# Side chains at a minibinder interface

The target is a UDP binding domain-containing protein from Turicimonas muris.

Target sequence: NPGDKQHTISTIVKVVSGIDEKSLVNISNLYKLIVRDVCLSSSIEVAEAAKLLENIQRDVNIALMNEIWSCLTRLDISTDEVLRVASTKWNFIKFHPGLVGGHCIAVDPYYLIEKAQEKGIVLPLVKQARVTNESIIFSLYRRILQILQFPNEGKRVLIKGLSFKPNVTDLRNSKVPALKILLEEVGVLVDVYDPLVSREQAKEAFNIDLSRIEEVSSVDYNLVVSPYDLSITTNP

Starting binder sequence: SREEDRAELERYARKFFRLFRAIMEGGFGYNREDRREMRSMMREMRRRFNDPNVWDEFFDFVFEFLYDLLAR

All structures and outcomes described here were computed, and none was measured experimentally.

## Aromatic contacts across the helices and loop

The first variant combined F16H and F28D. In the parent, the starting binder, F16 of helix 1 lay against target F138, Y141 and L182, while loop residue F28 met target P177, I181 and F206. The pair was predicted to be severely damaging. Neither replacement held a steady contact, and the binder shifted, plausibly because polar groups suited these nonpolar surfaces poorly.

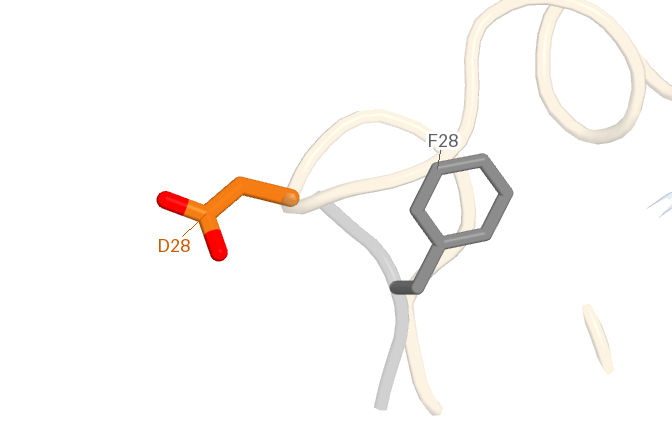
F28D, with the old binder overlaid on the new pose, the old side chain gray and the new orange; target residues, blue in close-ups, are too distant to appear. The close-ups each come from a single predicted structure, whose polar contacts are dashed; some don't hold up in repeat predictions, and the text doesn't count them.

R39M and W55Y altered helix 2, where R39 formed a salt bridge with target E185, and helix 3, where W55 touched target L145. This variant was far inferior by the score. It could not be placed reliably on the target; losing the charge pair was one possible cause.

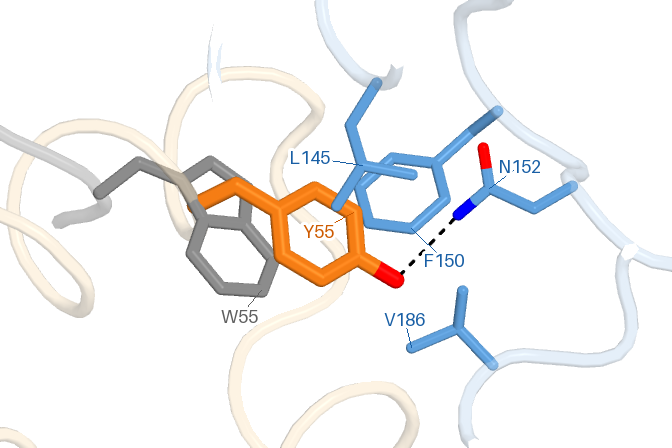
W55Y with target L145, F150, N152 and V186.

F59L and L66F both changed helix 3. F59 had contacted target F138, Y141 and R142, and L66 target E134 and S135. Together they were predicted to be very harmful. L59 no longer reached Y141, F66 added F138, and binder R46 lost its salt bridge to target E153. Moving bulk along the helix may have spoiled its fit.

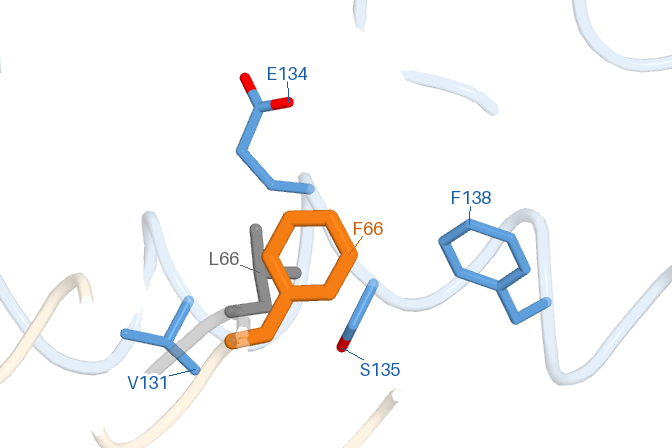
L66F with target V131, E134, S135 and F138.

## The binder's loop and helix ends

M24E and Y67E introduced acids where M24 had touched target A178 and Y67 target V131. They were predicted to be tolerated, with essentially no change, and the parent was retained. E24 paired with target K175, while E67 still met V131. Both sites apparently had room for a charge.

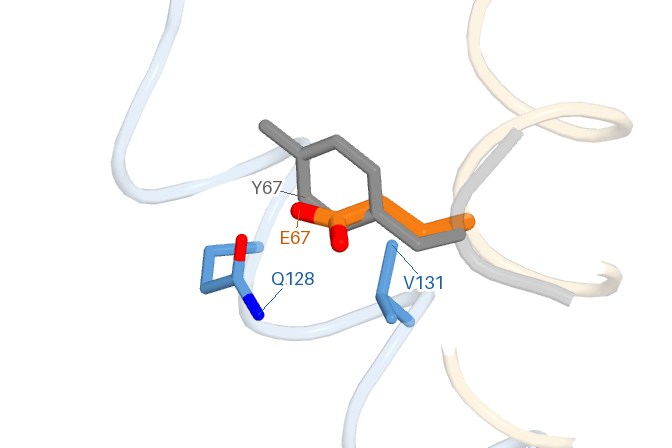
Y67E with target Q128 and V131.

F28T replaced the loop ring lying against target P177, I181 and F206, and A71V changed a residue with a backbone hydrogen bond to target K127. The variant was far superior by the score and became the parent. T28 made no lasting contact, and V71 rested against K127. Binder F20, I23 and M24 now met target I137, A178 and K175, respectively. Helix 1 may have settled more favorably, although neither edit could be credited alone. The ring at 28 was evidently dispensable.

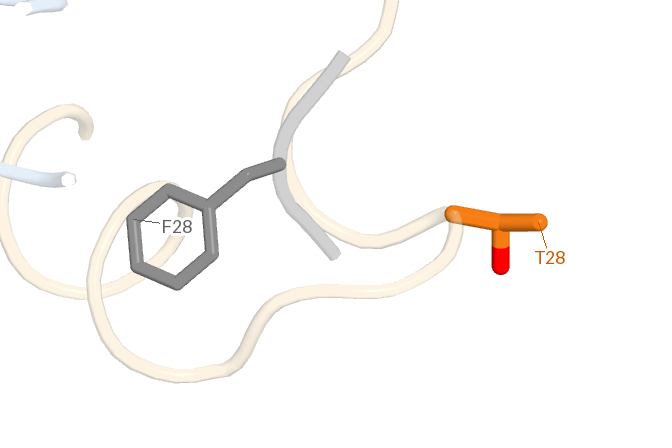
F28T, with the old binder overlaid on the new pose and no target residue near enough to draw.

Y30K came with V62I. Loop residue Y30 had touched target I181 and hydrogen-bonded to target E185; V62 in helix 3 had met target F138. The prediction was that these edits were harmful. I62 kept its contact, but K30 held none, and helix 1 reverted to its earlier partners. A flexible lysine probably could not replace tyrosine's combination of ring and hydroxyl.

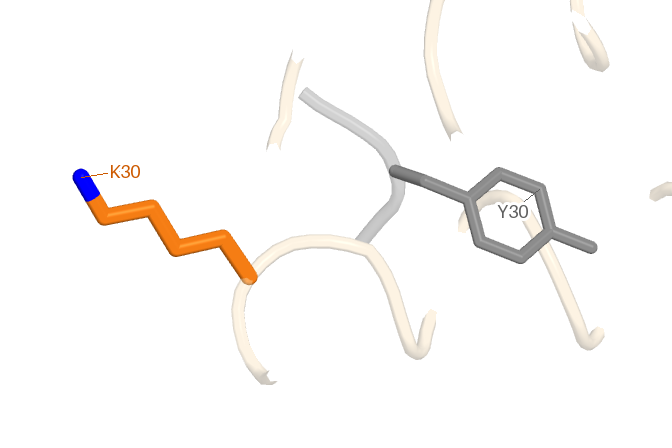
Y30K, with the old binder overlaid on the new pose and no target residue within drawing range.

## Around target F138 and E185

M24F was paired with F59L, altering binder residues that touched target K175 and target F138, Y141 and R142, respectively. By the score, the result was greatly inferior. No dependable binding arrangement emerged. F59L had now appeared in two poor variants, suggesting a need for the ring, though added bulk at 24 could also have contributed.

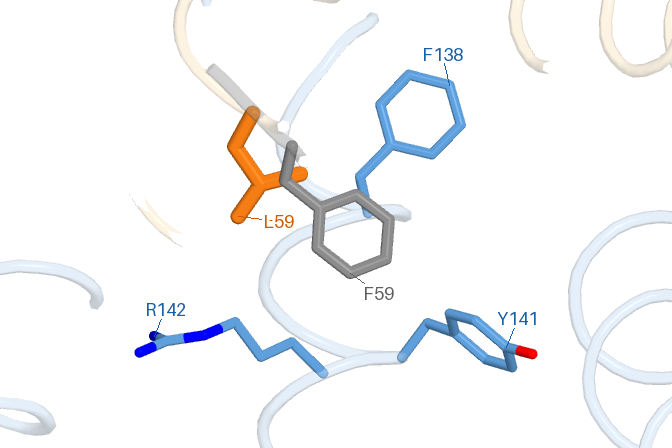
F59L with target F138, Y141 and R142.

R39S removed the arginine paired with target E185, and Y67F removed the hydroxyl from a ring touching target V131. The combination was predicted to be highly damaging. F67 kept its contact, and S39 hydrogen-bonded to both the side chain and backbone of E185. Since position 67 had accepted glutamate, the likelier cause was that neutral serine could not substitute for a salt bridge.

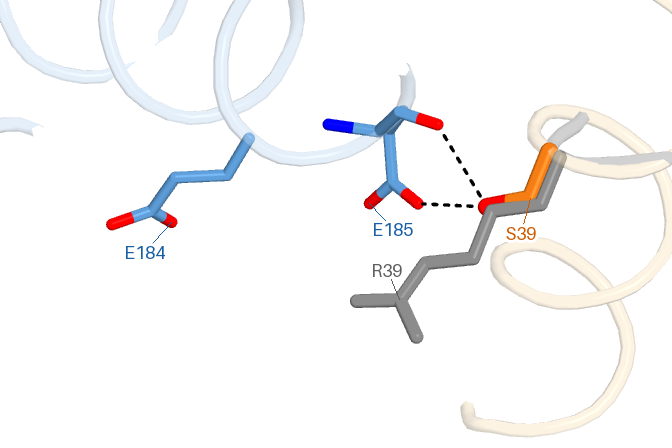
R39S with target E184 and E185.

F20Y and L66V came next. F20 had rested against target I137, F138 and L182, and L66 against target E134 and S135. These edits were predicted to be helpful, and both entered the parent. Y20 preserved the ring's contacts, V66 switched to target V131 and F138, and binder F63 also reached F138. A compact residue at 66 may have let helix 3 fit more snugly, but the new hydroxyl at 20 could have mattered too.

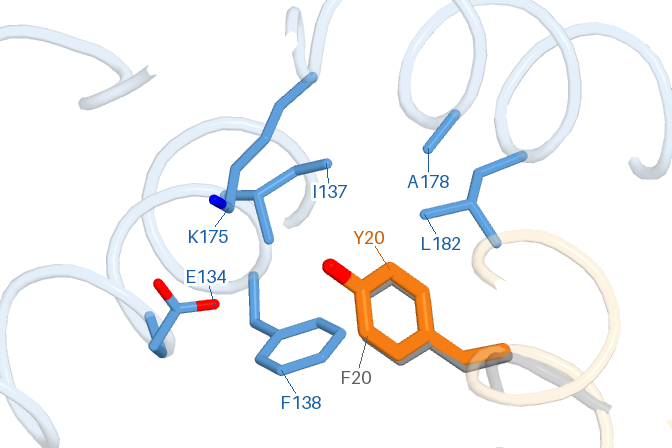
F20Y with target E134, I137, F138, K175, A178 and L182.

M38L and R47G both fell in helix 2, where M38 touched target E185 and R47 had no steady partner. The variant was inferior to the parent by the score. L38 still met E185 and G47 touched nothing consistently, but binder Y30 lost its packing against E185, and binder F63 against target F138. Glycine may have loosened the helix, or branched leucine may have disturbed its neighbors.

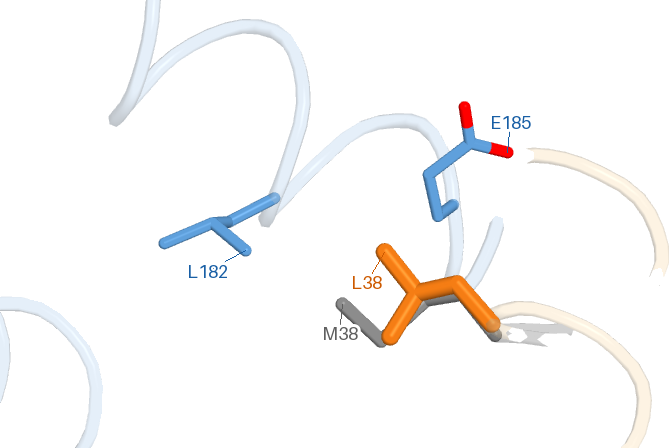
M38L with target L182 and E185.

## Helix 3 and the target surface near R142

W55L and V71N changed opposite ends of helix 3. In this parent, W55 touched target F150 and V71 target K127. The pair was predicted to be advantageous and was carried forward. L55 nestled against target R142, L145 and Q146, while N71 only grazed target K127 and V131. Binder F17, F49 and N50 gained target F138, F150 and Q149, respectively. Removing the large indole perhaps let helix 2 approach the target loop, although the edits were not tested separately.

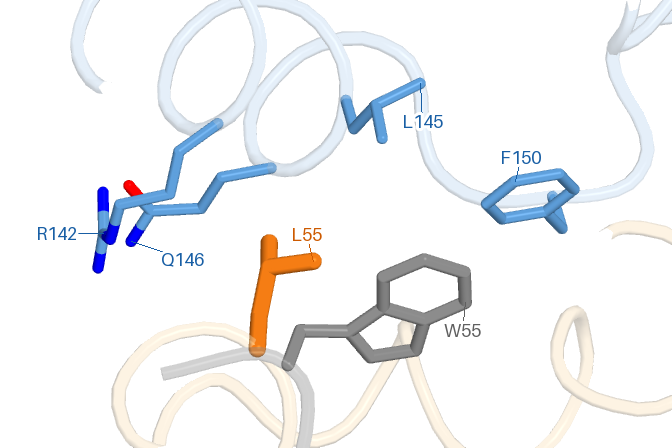
W55L with target R142, L145, Q146 and F150.

F59E and D60W replaced the ring contacting target F138, Y141 and R142 and the acid paired with target R74. The predicted effect was severely harmful. The binder's placement became uncertain. Putting a charge against aromatic residues and removing a neighboring salt bridge could each have been costly.

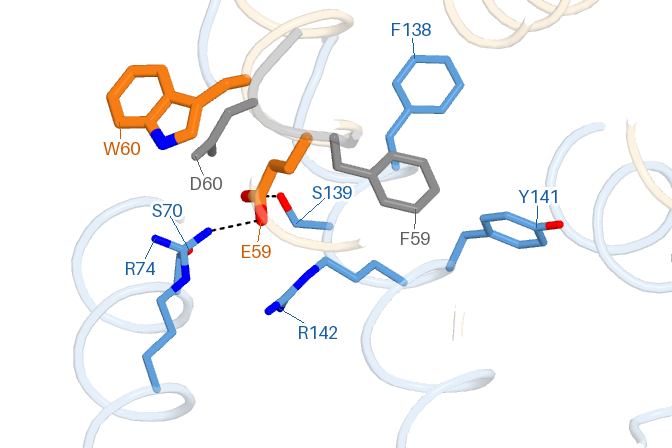
F59E and D60W with target S70, R74, F138, S139, Y141 and R142.

F16L and L55F changed binder residues lying against target F138, Y141 and L182 and target R142, L145 and Q146, respectively. This exchange proved far inferior by the score. Both positions kept their partners, and F55 added target F150, but binder Y30, M42 and R46 lost their packing against target I181, Y141 and F150, respectively. Leucine may have underfilled the first site, or a ring may have crowded the second.

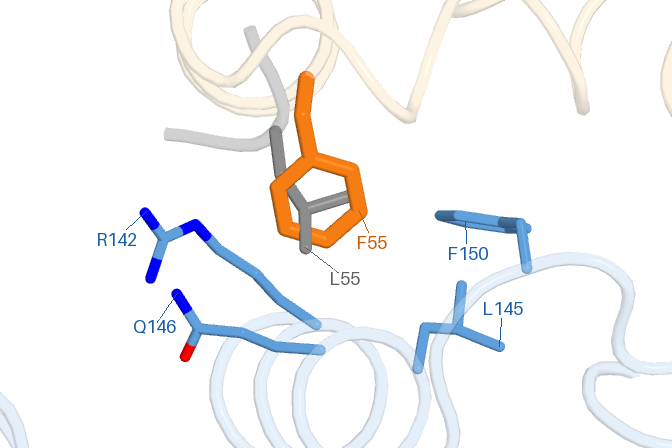
L55F with target R142, L145, Q146 and F150.

R39A and F59G cut back the binder's salt bridge to target E185 and its ring against target F138, Y141 and R142. They were predicted to be very damaging. The complex had no convincing pose, presumably because such small residues could supply neither charge nor surface.

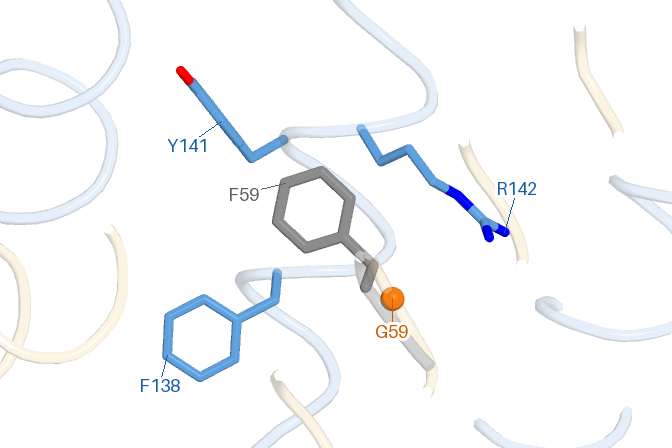
F59G with target F138, Y141 and R142.

## Polar contacts and their neighbors

N50V and D60Y replaced two polar binder residues. N50 had touched target Q149 and F150, hydrogen-bonding to the latter's backbone, and D60 had paired with target R74. The variant was much inferior by the score. Neither new residue maintained a contact, and helix 1 changed partners. Valine's side chain cannot hydrogen-bond and tyrosine lacks the negative charge, so either loss might explain the result.

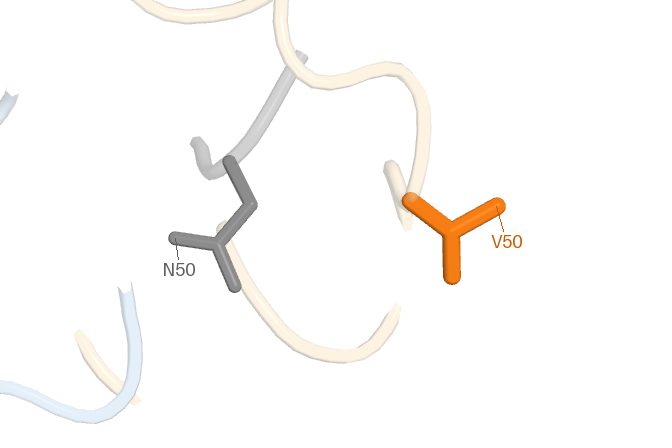
N50V, with the old binder overlaid on the new pose and no target residue close enough to show.

F17Y added a hydroxyl to a ring touching target F138, while R39F replaced the salt-bridge partner of target E185. This was predicted to be strongly harmful. Y17 still met F138, and F39 lay against target E185 and V186, but binder Y30, M42 and N50 each lost a packing contact. Nonpolar bulk probably could not make up for the missing charge.

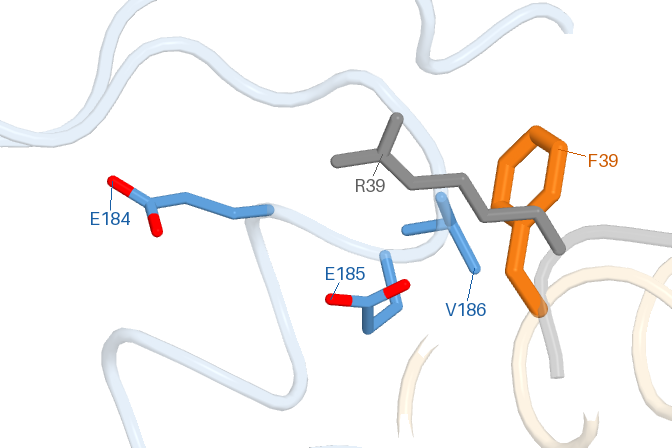
R39F with target E184, E185 and V186.

## What the target wants

The best design carried F20Y, F28T, W55L, L66V and A71N, the last reached by way of valine. It was far superior to the start by the score, with a confidently modelled interface.

Final binder sequence: SREEDRAELERYARKFFRLYRAIMEGGTGYNREDRREMRSMMREMRRRFNDPNVLDEFFDFVFEFVYDLLNR

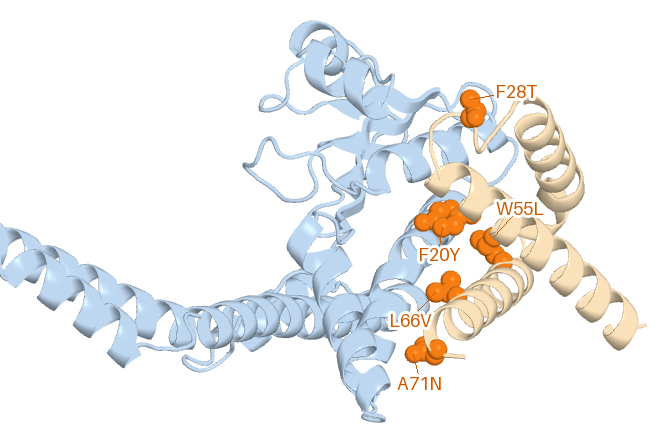
The whole final complex, with the target pale blue, the binder pale orange and side chains differing from the start as orange spheres.

Because edits always came in pairs, preferences at single positions remain inferences. The predictions favored a nonpolar center around target F138 and Y141, covered by binder F16 and F59 and supported by F17, Y20 and V62. They favored modest aliphatic side chains nearby: leucine at binder position 55 and valine at 66.

Around that center, the predictions favored matched polar partners: binder R39 and Y30 for target E185, binder D60 for target R74, and binder N50 for the backbone of target F150. Binder positions 24 and 67 accepted glutamate, and 28 and 71 needed no firm target contact.

The predictions disfavored shrinking or adding polarity to the binder's rings at 16 and 59, placing rings at 55 or 66, putting glycine at 47, and giving up those polar partners, especially the positive charge at 39.